# Tuning an antibody against a DUF465 protein

The target is a DUF465 domain-containing protein from Microvirga, and the binder is an antibody Fv. All structures and binding effects described here are computed, not measured.

Target sequence: MPKSPIAQQRHHSPGFYSTIREVLHTLGNIDFQNEFDLDRVDKGVPDEELKQYIKQQIRAAHQRKRQSYVDLLHELRKQRAHQSFAA

Starting design: VH: EVQLVQSGAEVKKPGESLKISCKGSGYSSPFYYFGWVRQMPGKGLEWMGFILLFAGVTNYAPSFQGQVTISADKSISTAYLQWSSLKASDTAMYYCARIPFLPSEDDNDSWGQGTLVTVSS VL: DIQMTQSPSSLSASVGDRVTITCRASQSISSYLAWYQQKPGKAPKLLIYAASSLESGVPSRFSGSGSGTDFTLTISSLQPEDFATYYCQQMYSRTWTFGQGTKVEIK

A model of the two together, with the target as the first chain:
Amino acid sequence: MPKSPIAQQRHHSPGFYSTIREVLHTLGNIDFQNEFDLDRVDKGVPDEELKQYIKQQIRAAHQRKRQSYVDLLHELRKQRAHQSFAA
Amino acid sequence: EVQLVQSGAEVKKPGESLKISCKGSGYSSPFYYFGWVRQMPGKGLEWMGFILLFAGVTNYAPSFQGQVTISADKSISTAYLQWSSLKASDTAMYYCARIPFLPSEDDNDSWGQGTLVTVSS
Amino acid sequence: DIQMTQSPSSLSASVGDRVTITCRASQSISSYLAWYQQKPGKAPKLLIYAASSLESGVPSRFSGSGSGTDFTLTISSLQPEDFATYYCQQMYSRTWTFGQGTKVEIK
């Protein structure tokens, strides 16, 4: 079974909480990479208009990627609540 | 690591159209310039312009504005340089380059091998 | 457009010599300047970025200095493999421009 956060977990084993933890870790990495990328643009692109345009694009892409993991986290938490009642 | 592979040499006649390509691989960040440089026989380097693949934004040097088209296919990490009507003065070596916004020990410029375009009657 | 003027256009030097190439911008470019080496039939190779930062894998005999309008590339002890044409490039404006190049030949 693949180990990626998205593809890794489809079952109700001890790994269920590991899957939620993996998603939270991935969100942290995505946020860190976004700050790193913005800093590189600040330092490497002197033209202010172009700089702000590039940063806007980076922020928009980051929000879309982040949202997909937020939605995944919501679904995983919903499954956990369902399992508690179904048991 | 990062590799840029350009399309092969071209021999054309004046008035013909042409589209040459530059395919990139082996990089993980979309935050770089994908640019084109002309070098006429025996002459220096001339920056033509760039495209930002993730945003589709292009910028041309003034002498190349309206003379060529820079475009890209993001899905295959490929940039293009295109002429609608070639002139003999377009005879040159054309290099593509991937230039990170800020070069570093871990993120370097990459250059293609060049595409020789010869335009003669 | 920001014009970049290199001096000299060519020079002859012996192995072991200290070589200095200058580049002047028509207006301030802060430190947004790169130096490239190009050998015949090959793509340019980045040597120095941000005026003074050495690119990874480039020998330490290469160094860059300057800011504003006046910039210098120095080769502290010329080696046989350093025969090439050297270009400066400003990356301050959207319309990047190269200097005209400096050809370094062996005496």
């Amino acid at each position: 079974m693949p180990k990626s956060p998205i593809a890794q977990q489809r079952h109700h084993s001890p790994g269920f909480y590991s899957t939620i933890r993996e998603v939270l870790h991935t969100l942290g990495n995505i946020d860190f990479q976004n700050e790193f990328d913005l800093d590189r643009v600040d330092k490497g692109v002197p033209d202010e208009e172009l700089k702000q345009y590039i940063k806007q694009q980076i922020r928009a892409a980051h929000q879309r990627k982040r949202q997909s993991y937020v939605d995944l986290l919501h679904e995983l938490r919903k499954q956990r609540a369902h399992q508690s009642f179904a048991a | 690591e990062v590799q840029l592979v350009q399309s092969g040499a071209e021999v054309k006649k004046p008035g013909e159209s042409l589209k040459i390509s530059c395919k990139g691989s082996g990089y993980s960040s979309p935050f770089y310039y994908f640019g084109w440089v002309r070098q006429m026989p025996g002459k220096g380097l001339e920056w033509m312009g760039f495209i930002l693949l993730f945003a589709g934004v292009t910028n041309y040097a003034p002498s190349f504005q309206g003379q060529v088209t820079i475009s890209a296919d993001k899905s295959i990490s490929t940039a293009y340089l295109q002429w609608s009507s070639l002139k003999a003065s377009d005879t040159a070596m054309y290099y593509c380059a991937r230039i990170p916004f800020l070069p570093s020990e871990d993120d370097n410029d990459s250059w293609g091998q060049g595409t020789l375009v010869t335009v003669s009657s | 457009d920001i014009q970049m003027t290199q001096s000299p256009s060519s020079l002859s030097a012996s192995v072991g010599d200290r070589v200095t190439i200058t580049c002047r911008a028509s207006q301030s470019i802060s430190s947004y300047l790169a130096w490239y080496q190009q050998k015949p039939g090959k793509a340019p190779k980045l040597l120095i970025y941000a005026a003074s930062s050495l690119e990874s894998g480039v020998p330490s005999r290469f160094s860059g200095s300057g800011s504003g309008t006046d910039f210098t590339l120095t080769i502290s002890s010329l080696q046989p493999e350093d025969f090439a044409t050297y270009y400066c490039q400003q990356m301050y404006s959207r319309t990047w421009t190269f200097g005209q190049g400096t050809k370094v030949e062996i005496k």

Numbering runs sequentially along each chain. Antibody residues are labelled heavy or light, and all others belong to the target.

The starting design sits against two helical stretches of the target and the loop between them. Heavy Phe31 lies against Asp37 and Ile58, while heavy Phe50, Leu52, Phe54, Ala55 and Val57, all in CDR-H2, cover Leu50, Tyr53, Ile54, Gln57 and Ile58. Heavy Phe101 touches Val41, Val45 and Ile54, and heavy Asp107 forms a salt bridge with Arg40. At the target's loop, light Tyr32 and Tyr92 meet Pro46, and light Arg94 pairs with Asp47 and Glu49.

## 1. Heavy 50 and 57, light 32 and 94

This mutant changes heavy phenylalanine 50 to glycine, heavy valine 57 to serine, light tyrosine 32 to leucine and light arginine 94 to histidine. It is predicted to bind worse than the starting design, which remains the running best.

No reliable pose emerges. The original side chains touch Leu50, Tyr53, Pro46 and the acidic Asp47 and Glu49. Shrinking them probably removes both nonpolar surface and charge pairing, though the individual effects cannot be separated.

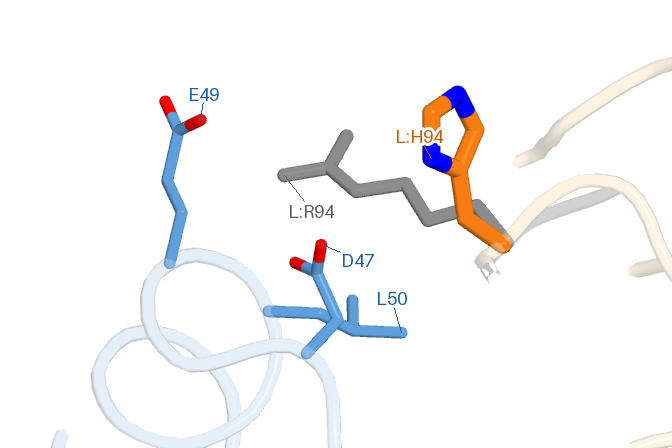
Light arginine 94 to histidine, laid onto the earlier pose near Asp47, Glu49 and Leu50, with the old side chain gray, the new one orange and target residues blue. The close-ups each come from a single predicted structure, whose polar contacts are dashed; the text goes by what most predictions agree on, which may be fewer bonds.

## 2. Light 92

With light tyrosine 92 changed to phenylalanine, the binder is expected to track the running best closely. The substitution is not kept.

Either ring rests against Pro46, and heavy Phe54 picks up a contact with Ile54. The tyrosine hydroxyl seems to contribute little here.

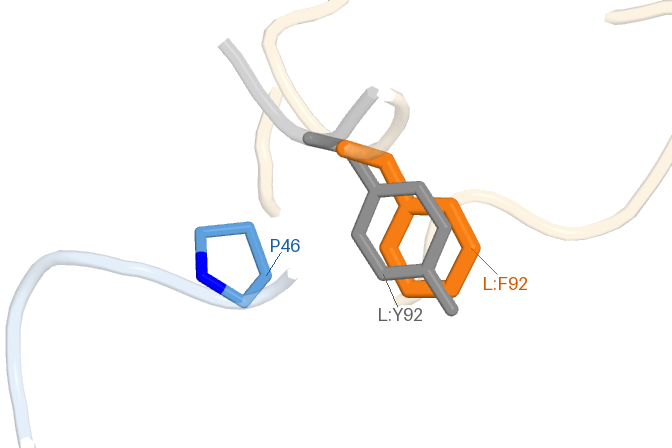
Light tyrosine 92 to phenylalanine, beside Pro46.

## 3. Heavy 52

Changing heavy leucine 52 to lysine plausibly weakens the predicted binding, so the leucine stays.

The leucine lies against Ile54, whereas the lysine mutant cannot be placed with confidence. A likely reason is the cost of stripping water from a charged group and setting it among nonpolar side chains.

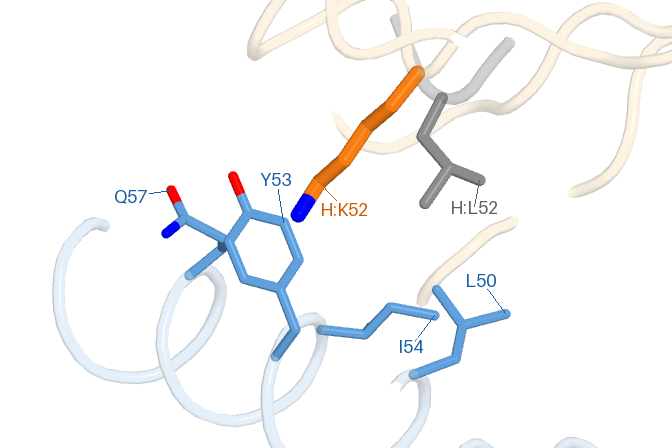
Heavy leucine 52 to lysine, laid onto the earlier pose near Leu50, Tyr53, Ile54 and Gln57.

## 4. Heavy 52

Changing heavy leucine 52 to phenylalanine is predicted to be highly beneficial for binding. This mutant becomes the running best.

The ring keeps the contact with Ile54 and also reaches Leu50. Around it, heavy Tyr33 gains a hydrogen bond to the backbone of Gly44 and heavy Phe54 meets Val41 and Ile54, although light Tyr92 loses Pro46. The broader nonpolar side chain appears to fill this patch better and settle its neighbors against the target.

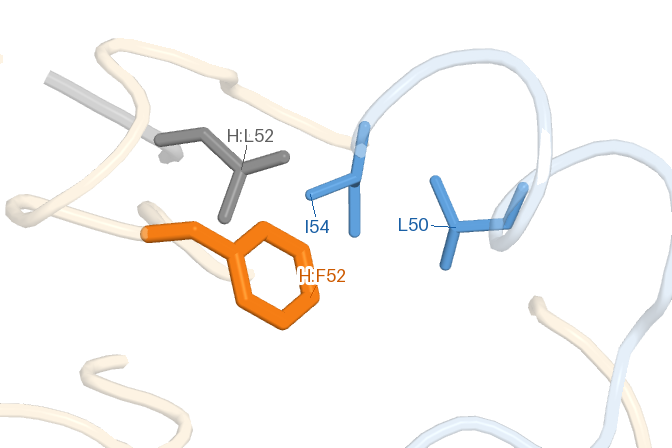
Heavy leucine 52 to phenylalanine, with Leu50 and Ile54.

## 5. Heavy 33, 52 and 101, light 32

Here heavy tyrosine 33 goes to phenylalanine, heavy phenylalanine 52 to methionine, heavy phenylalanine 101 to tyrosine and light tyrosine 32 to phenylalanine. The modelled complex appears far less stable than the running best, and the set is discarded.

The binder shifts on the target. Heavy Phe33, lacking a hydroxyl, trades the Gly44 hydrogen bond for contact with Leu50 and Ile54, while heavy Met52 exchanges Leu50 for Tyr53. Heavy Tyr101 leaves the stretch from Arg40 to Val45 for Ile54 and a hydrogen bond to Gln57. Light Phe32 keeps Pro46 and adds Gly44, and heavy Phe31 moves from Phe36, Asp37 and Arg40 to Gln57, Ile58 and Ala61. The new contacts apparently fail to compensate for the old.

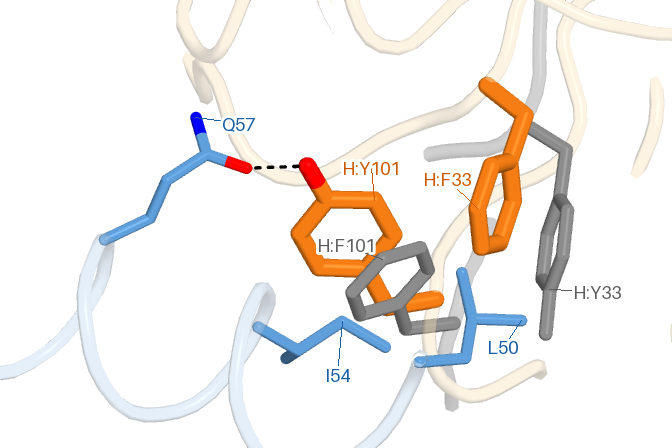
Heavy phenylalanine 101 to tyrosine and tyrosine 33 to phenylalanine near Leu50, Ile54 and Gln57, with the old binder laid onto the new pose.

## 6. Heavy 31, light 32

Changing heavy phenylalanine 31 to tyrosine and light tyrosine 32 to tryptophan gives a predicted improvement on the running best. Both substitutions are carried forward.

Heavy Tyr31 keeps the ring's contacts with Phe36, Asp37 and Arg40 and adds hydrogen bonds to Gln33 and Asp37, so its hydroxyl seems well suited to this polar surface. The larger light Trp32 covers Gly44 as well as Pro46. Elsewhere, heavy Phe52 gains Val45, heavy Phe54 loses Ile54, and heavy Glu105 loses a salt bridge with Arg40. Either substitution, or both, could account for the gain.

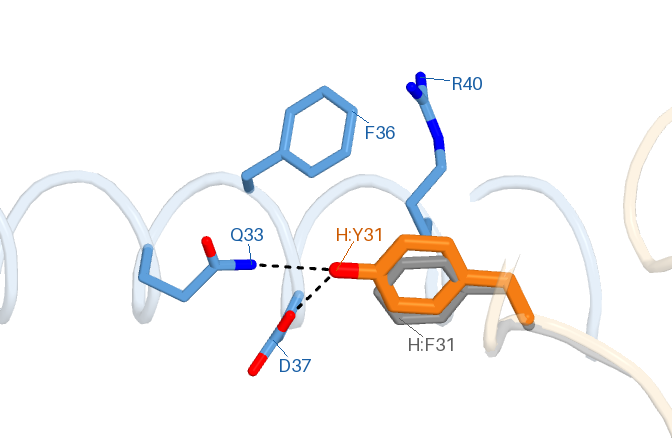
Heavy phenylalanine 31 to tyrosine, with Gln33, Phe36, Asp37 and Arg40.

## 7. Heavy 30, 34, 56 and 102

In the heavy chain, proline 30 goes to lysine, phenylalanine 34 to leucine, glycine 56 to aspartate and leucine 102 to glutamate. The binder is predicted to end up binding better, and this mutant becomes the running best.

Heavy Lys30 forms a salt bridge with Asp37, where the proline had no lasting contact. Heavy positions 34 and 56 make no steady contact before or after. Heavy Glu102 only grazes Arg40, whereas the leucine lay against Arg40 and Lys43. The new salt bridge is a plausible contributor, but it is not tested alone.

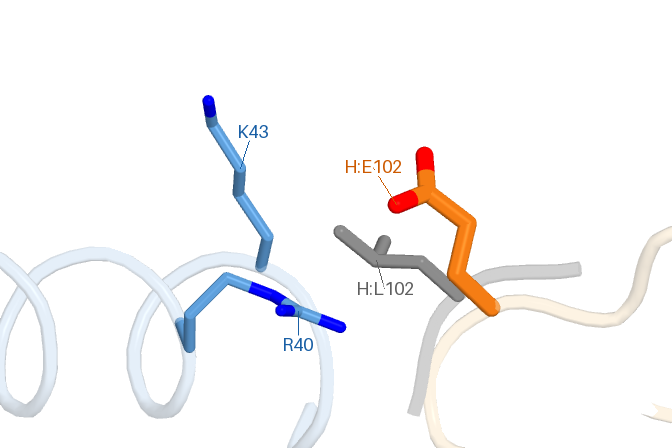
Heavy leucine 102 to glutamate, near Arg40 and Lys43.

## 8. Heavy 50 and 59, light 92 and 94

With heavy phenylalanine 50 changed to leucine, heavy asparagine 59 to serine, light tyrosine 92 to arginine and light arginine 94 to methionine, the binder is expected to fall far short of the running best. None is kept.

The mutant has no dependable pose. In the running best, heavy Phe50, heavy Asn59 and light Arg94 all touch Leu50, light Tyr92 lies against Pro46, and light Arg94 pairs with Glu49. Reducing the cover over Leu50 while removing that charge pair may undermine this whole end of the interface.

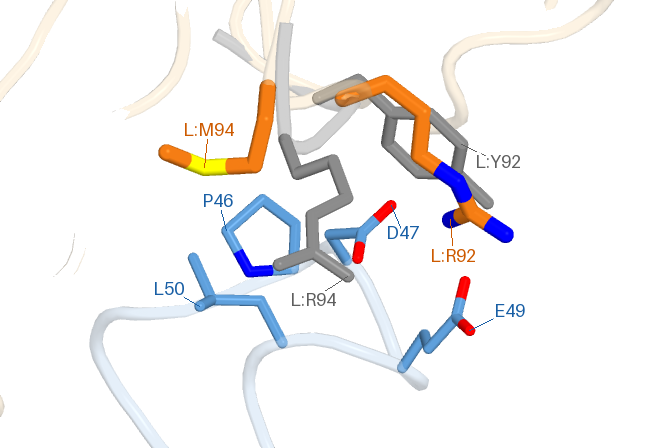
Light arginine 94 to methionine and tyrosine 92 to arginine, near Pro46, Asp47, Glu49 and Leu50.

## 9. Light 94

Changing light arginine 94 to isoleucine plausibly makes the modelled binding much weaker, so the arginine stays.

Isoleucine still touches Asp47 and Leu50, but the salt bridge to Glu49 and the backbone hydrogen bond to Asp47 disappear. This single substitution suggests that nonpolar contact is not enough beside these acidic residues. Arginine supplies both a long hydrocarbon stem and a charged tip.

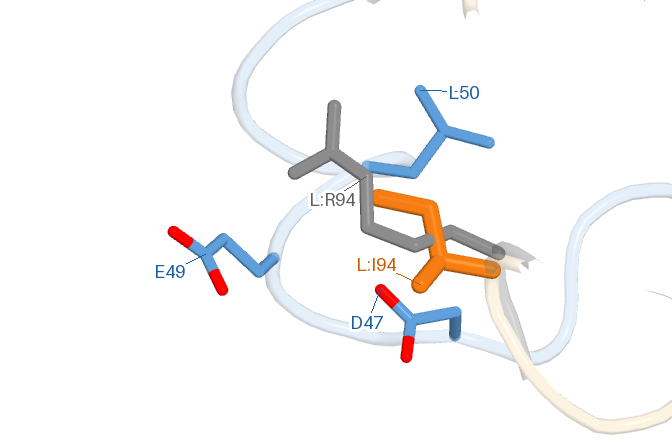
Light arginine 94 to isoleucine, with Asp47, Glu49 and Leu50.

## 10. Heavy 52

Changing heavy phenylalanine 52 to tyrosine is predicted to be detrimental to binding, and it is not retained.

The tyrosine keeps Ile54 but loses Val45 and Leu50. Heavy Tyr33 also loses its hydrogen bond to Gly44, heavy Phe54 leaves Val41, and heavy Asn59 leaves Leu50, although heavy Glu102 gains a salt bridge with Arg40. The hydroxyl finds no partner on this nonpolar patch and probably pushes the ring out of position.

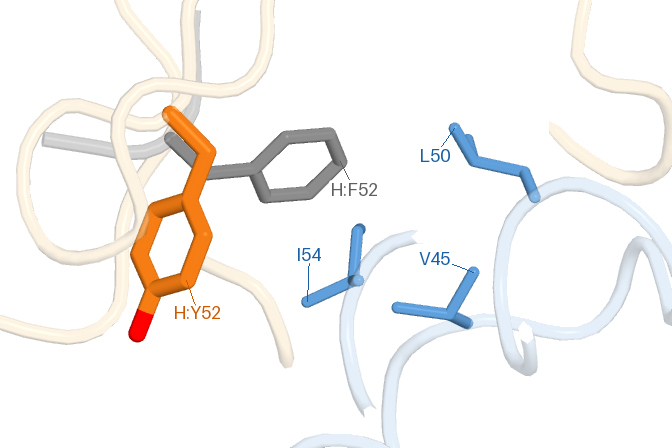
Heavy phenylalanine 52 to tyrosine, near Val45, Leu50 and Ile54.

## 11. Heavy 101

With heavy phenylalanine 101 changed to tyrosine, the modelled complex appears less stable than the running best, which stands.

Phenylalanine touches Arg40, Val41, Gly44 and Val45. Tyrosine retains Arg40 and Gly44 but loses the valines, suggesting that a polar tip keeps the ring from nestling against them.

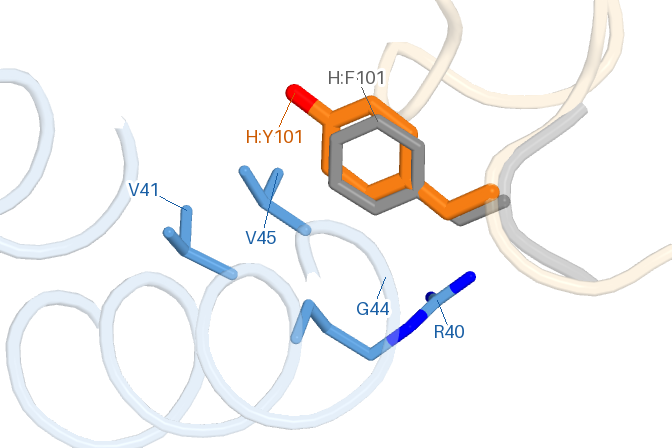
Heavy phenylalanine 101 to tyrosine, near Arg40, Val41, Gly44 and Val45.

## 12. Heavy 101

Changing heavy phenylalanine 101 to tryptophan gives a predicted step back from the running best, so the phenylalanine stays.

Tryptophan holds Arg40, Val41 and Gly44 but misses Val45, and heavy Phe54 loses Val41. Both larger rings tried here give up Val45, which points to a space that fits phenylalanine closely.

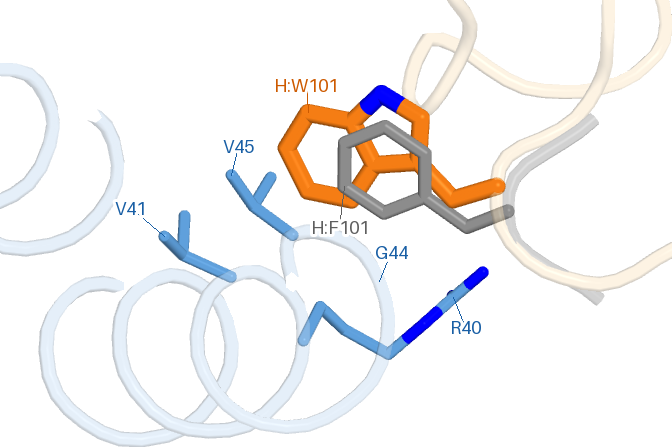
Heavy phenylalanine 101 to tryptophan, near Arg40, Val41, Gly44 and Val45.

## 13. Heavy 30 and 50

When heavy lysine 30 goes to threonine and heavy phenylalanine 50 to tyrosine, the binder is predicted to end up binding worse. Neither is kept.

Short, uncharged heavy Thr30 gives up the salt bridge with Asp37. Heavy Tyr50 still touches Leu50, but heavy Asn59 no longer does, and heavy Glu102 gains a salt bridge with Arg40. The lost charge pair, the added hydroxyl or both may be responsible.

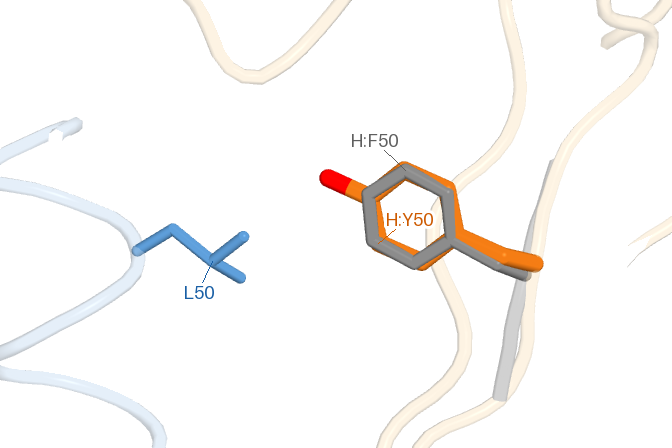
Heavy phenylalanine 50 to tyrosine, beside Leu50.

## 14. Heavy 33, light 94

With heavy tyrosine 33 changed to leucine and light arginine 94 to lysine, the binder is expected to underperform the running best by a wide margin. Both are dropped.

Heavy Leu33 cannot make the hydrogen bond to Gly44 and has no lasting target contact. Light Lys94 preserves the Glu49 salt bridge and the contacts with Asp47 and Leu50, but the backbone hydrogen bond to Asp47 goes. Heavy Phe52 slips from Val45 and Leu50 to Val41, which heavy Phe54 loses, while heavy Glu102 engages Arg40 and Lys43. Keeping the positive charge does not rescue this pair, perhaps because the central rings are disturbed.

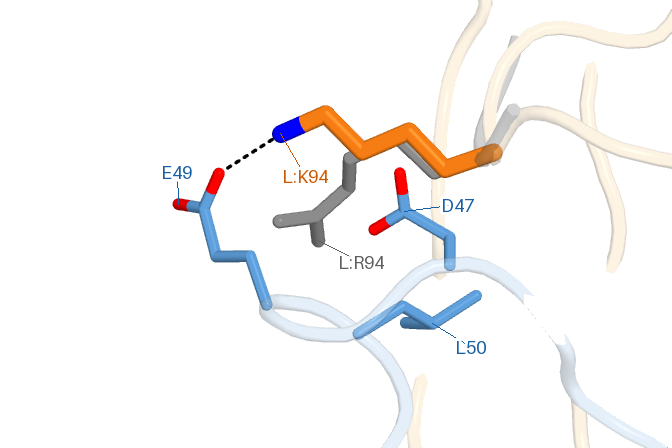
Light arginine 94 to lysine, with Asp47, Glu49 and Leu50.

## 15. Heavy 31

Changing heavy tyrosine 31 to asparagine plausibly weakens the computed binding a great deal, so the tyrosine stays.

Asparagine still hydrogen-bonds to Asp37 and touches Arg40, but it reaches neither Gln33 nor Phe36. The salt bridge from heavy Lys30, the contact of heavy Phe54 with Val41 and the backbone hydrogen bond from light Arg94 also vanish. This position seems to need a ring's reach and surface as well as polarity.

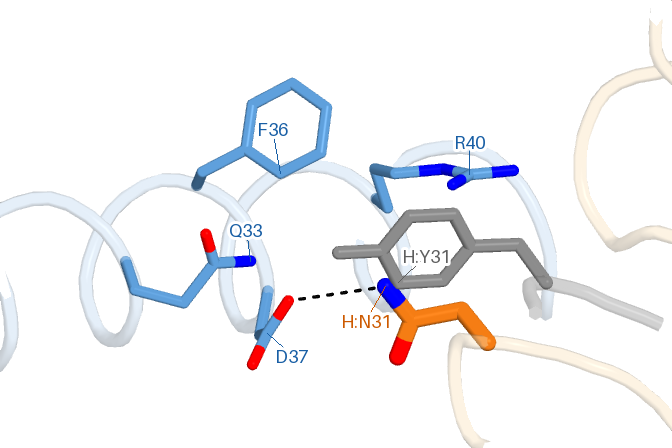
Heavy tyrosine 31 to asparagine, near Gln33, Phe36, Asp37 and Arg40.

## 16. Heavy 33 and 102, light 93 and 94

This mutant changes heavy tyrosine 33 to leucine, heavy glutamate 102 to alanine, light serine 93 to lysine and light arginine 94 to phenylalanine. The combination is predicted to be severely detrimental to binding and is discarded.

Its placement on the target is uncertain. Heavy Glu102 and light Ser93 only brush Arg40 and Asp47 in the running best, so the likelier causes are the removal of heavy Tyr33's hydrogen bond and light Arg94's salt bridge.

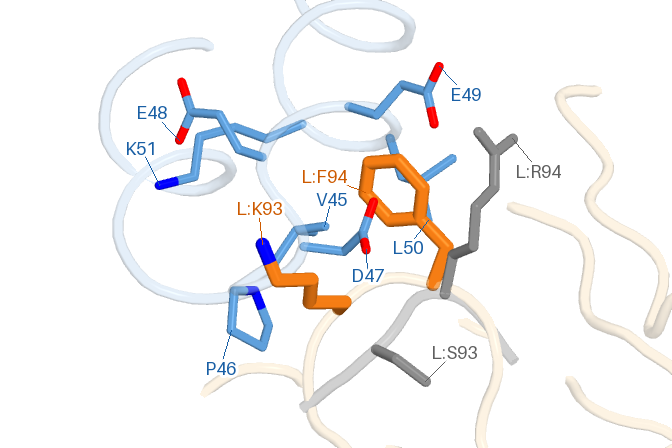
Light arginine 94 to phenylalanine and serine 93 to lysine, laid onto the earlier pose beside the target stretch from Val45 to Lys51.

## 17. Heavy 102

With heavy glutamate 102 changed to arginine, the modelled complex appears about as stable as the running best. The glutamate is retained.

The glutamate skims Arg40, and the arginine only skims Lys43 and Gly44. Meanwhile, heavy Ser104 meets Arg40 and heavy Glu105 forms a salt bridge with it. Reversing the charge may matter little because this position is peripheral and its neighbors can compensate.

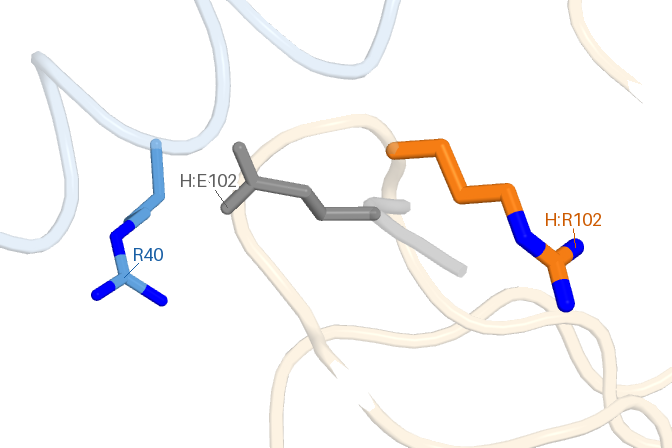
Heavy glutamate 102 to arginine, near Arg40.

## The resulting design

The best design overall is mutant 7, which has a confidently modelled interface and is predicted to bind far better than the start. It carries heavy Lys30, Tyr31, Leu34, Phe52, Asp56 and Glu102, together with light Trp32.

Final design: VH: EVQLVQSGAEVKKPGESLKISCKGSGYSSKYYYLGWVRQMPGKGLEWMGFIFLFADVTNYAPSFQGQVTISADKSISTAYLQWSSLKASDTAMYYCARIPFEPSEDDNDSWGQGTLVTVSS VL: DIQMTQSPSSLSASVGDRVTITCRASQSISSWLAWYQQKPGKAPKLLIYAASSLESGVPSRFSGSGSGTDFTLTISSLQPEDFATYYCQQMYSRTWTFGQGTKVEIK

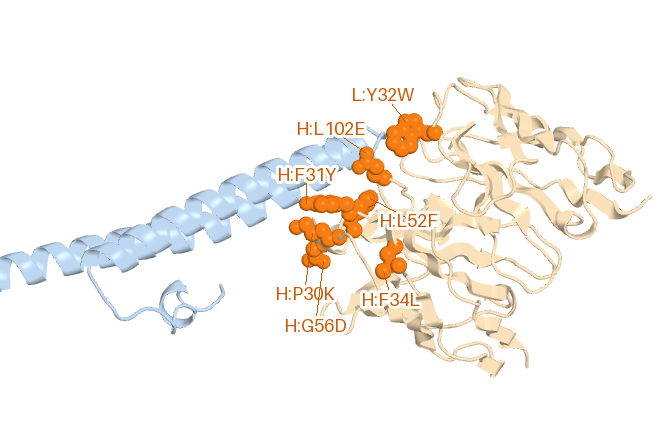
The final complex, with the target pale blue, the binder pale orange and side chains that differ from the start as orange spheres.

## What this target wants from a binder

The predictions favor a nonpolar center over Val41, Val45, Leu50, Ile54 and Ile58. Phenylalanine is the best side chain tried at heavy 52 and 101, supported by heavy Phe50 and Phe54. Avoid a hydroxyl or positive charge at heavy 52, and tyrosine or tryptophan at heavy 101.

Around that center, they favor side chains that combine surface contact with a polar partner: heavy Tyr31 at Gln33, Phe36 and Asp37, and light Arg94 at Asp47, Glu49 and Leu50. Shrinking the former or making the latter nonpolar carries a large predicted cost.

Heavy Lys30 against Asp37, heavy Tyr33 against the Gly44 backbone and light Trp32 over Gly44 and Pro46 also look worth keeping, though each is changed only alongside other positions. The predictions leave more freedom at light 92, where phenylalanine matches tyrosine in the starting design, and at heavy 102, which accepts either charge.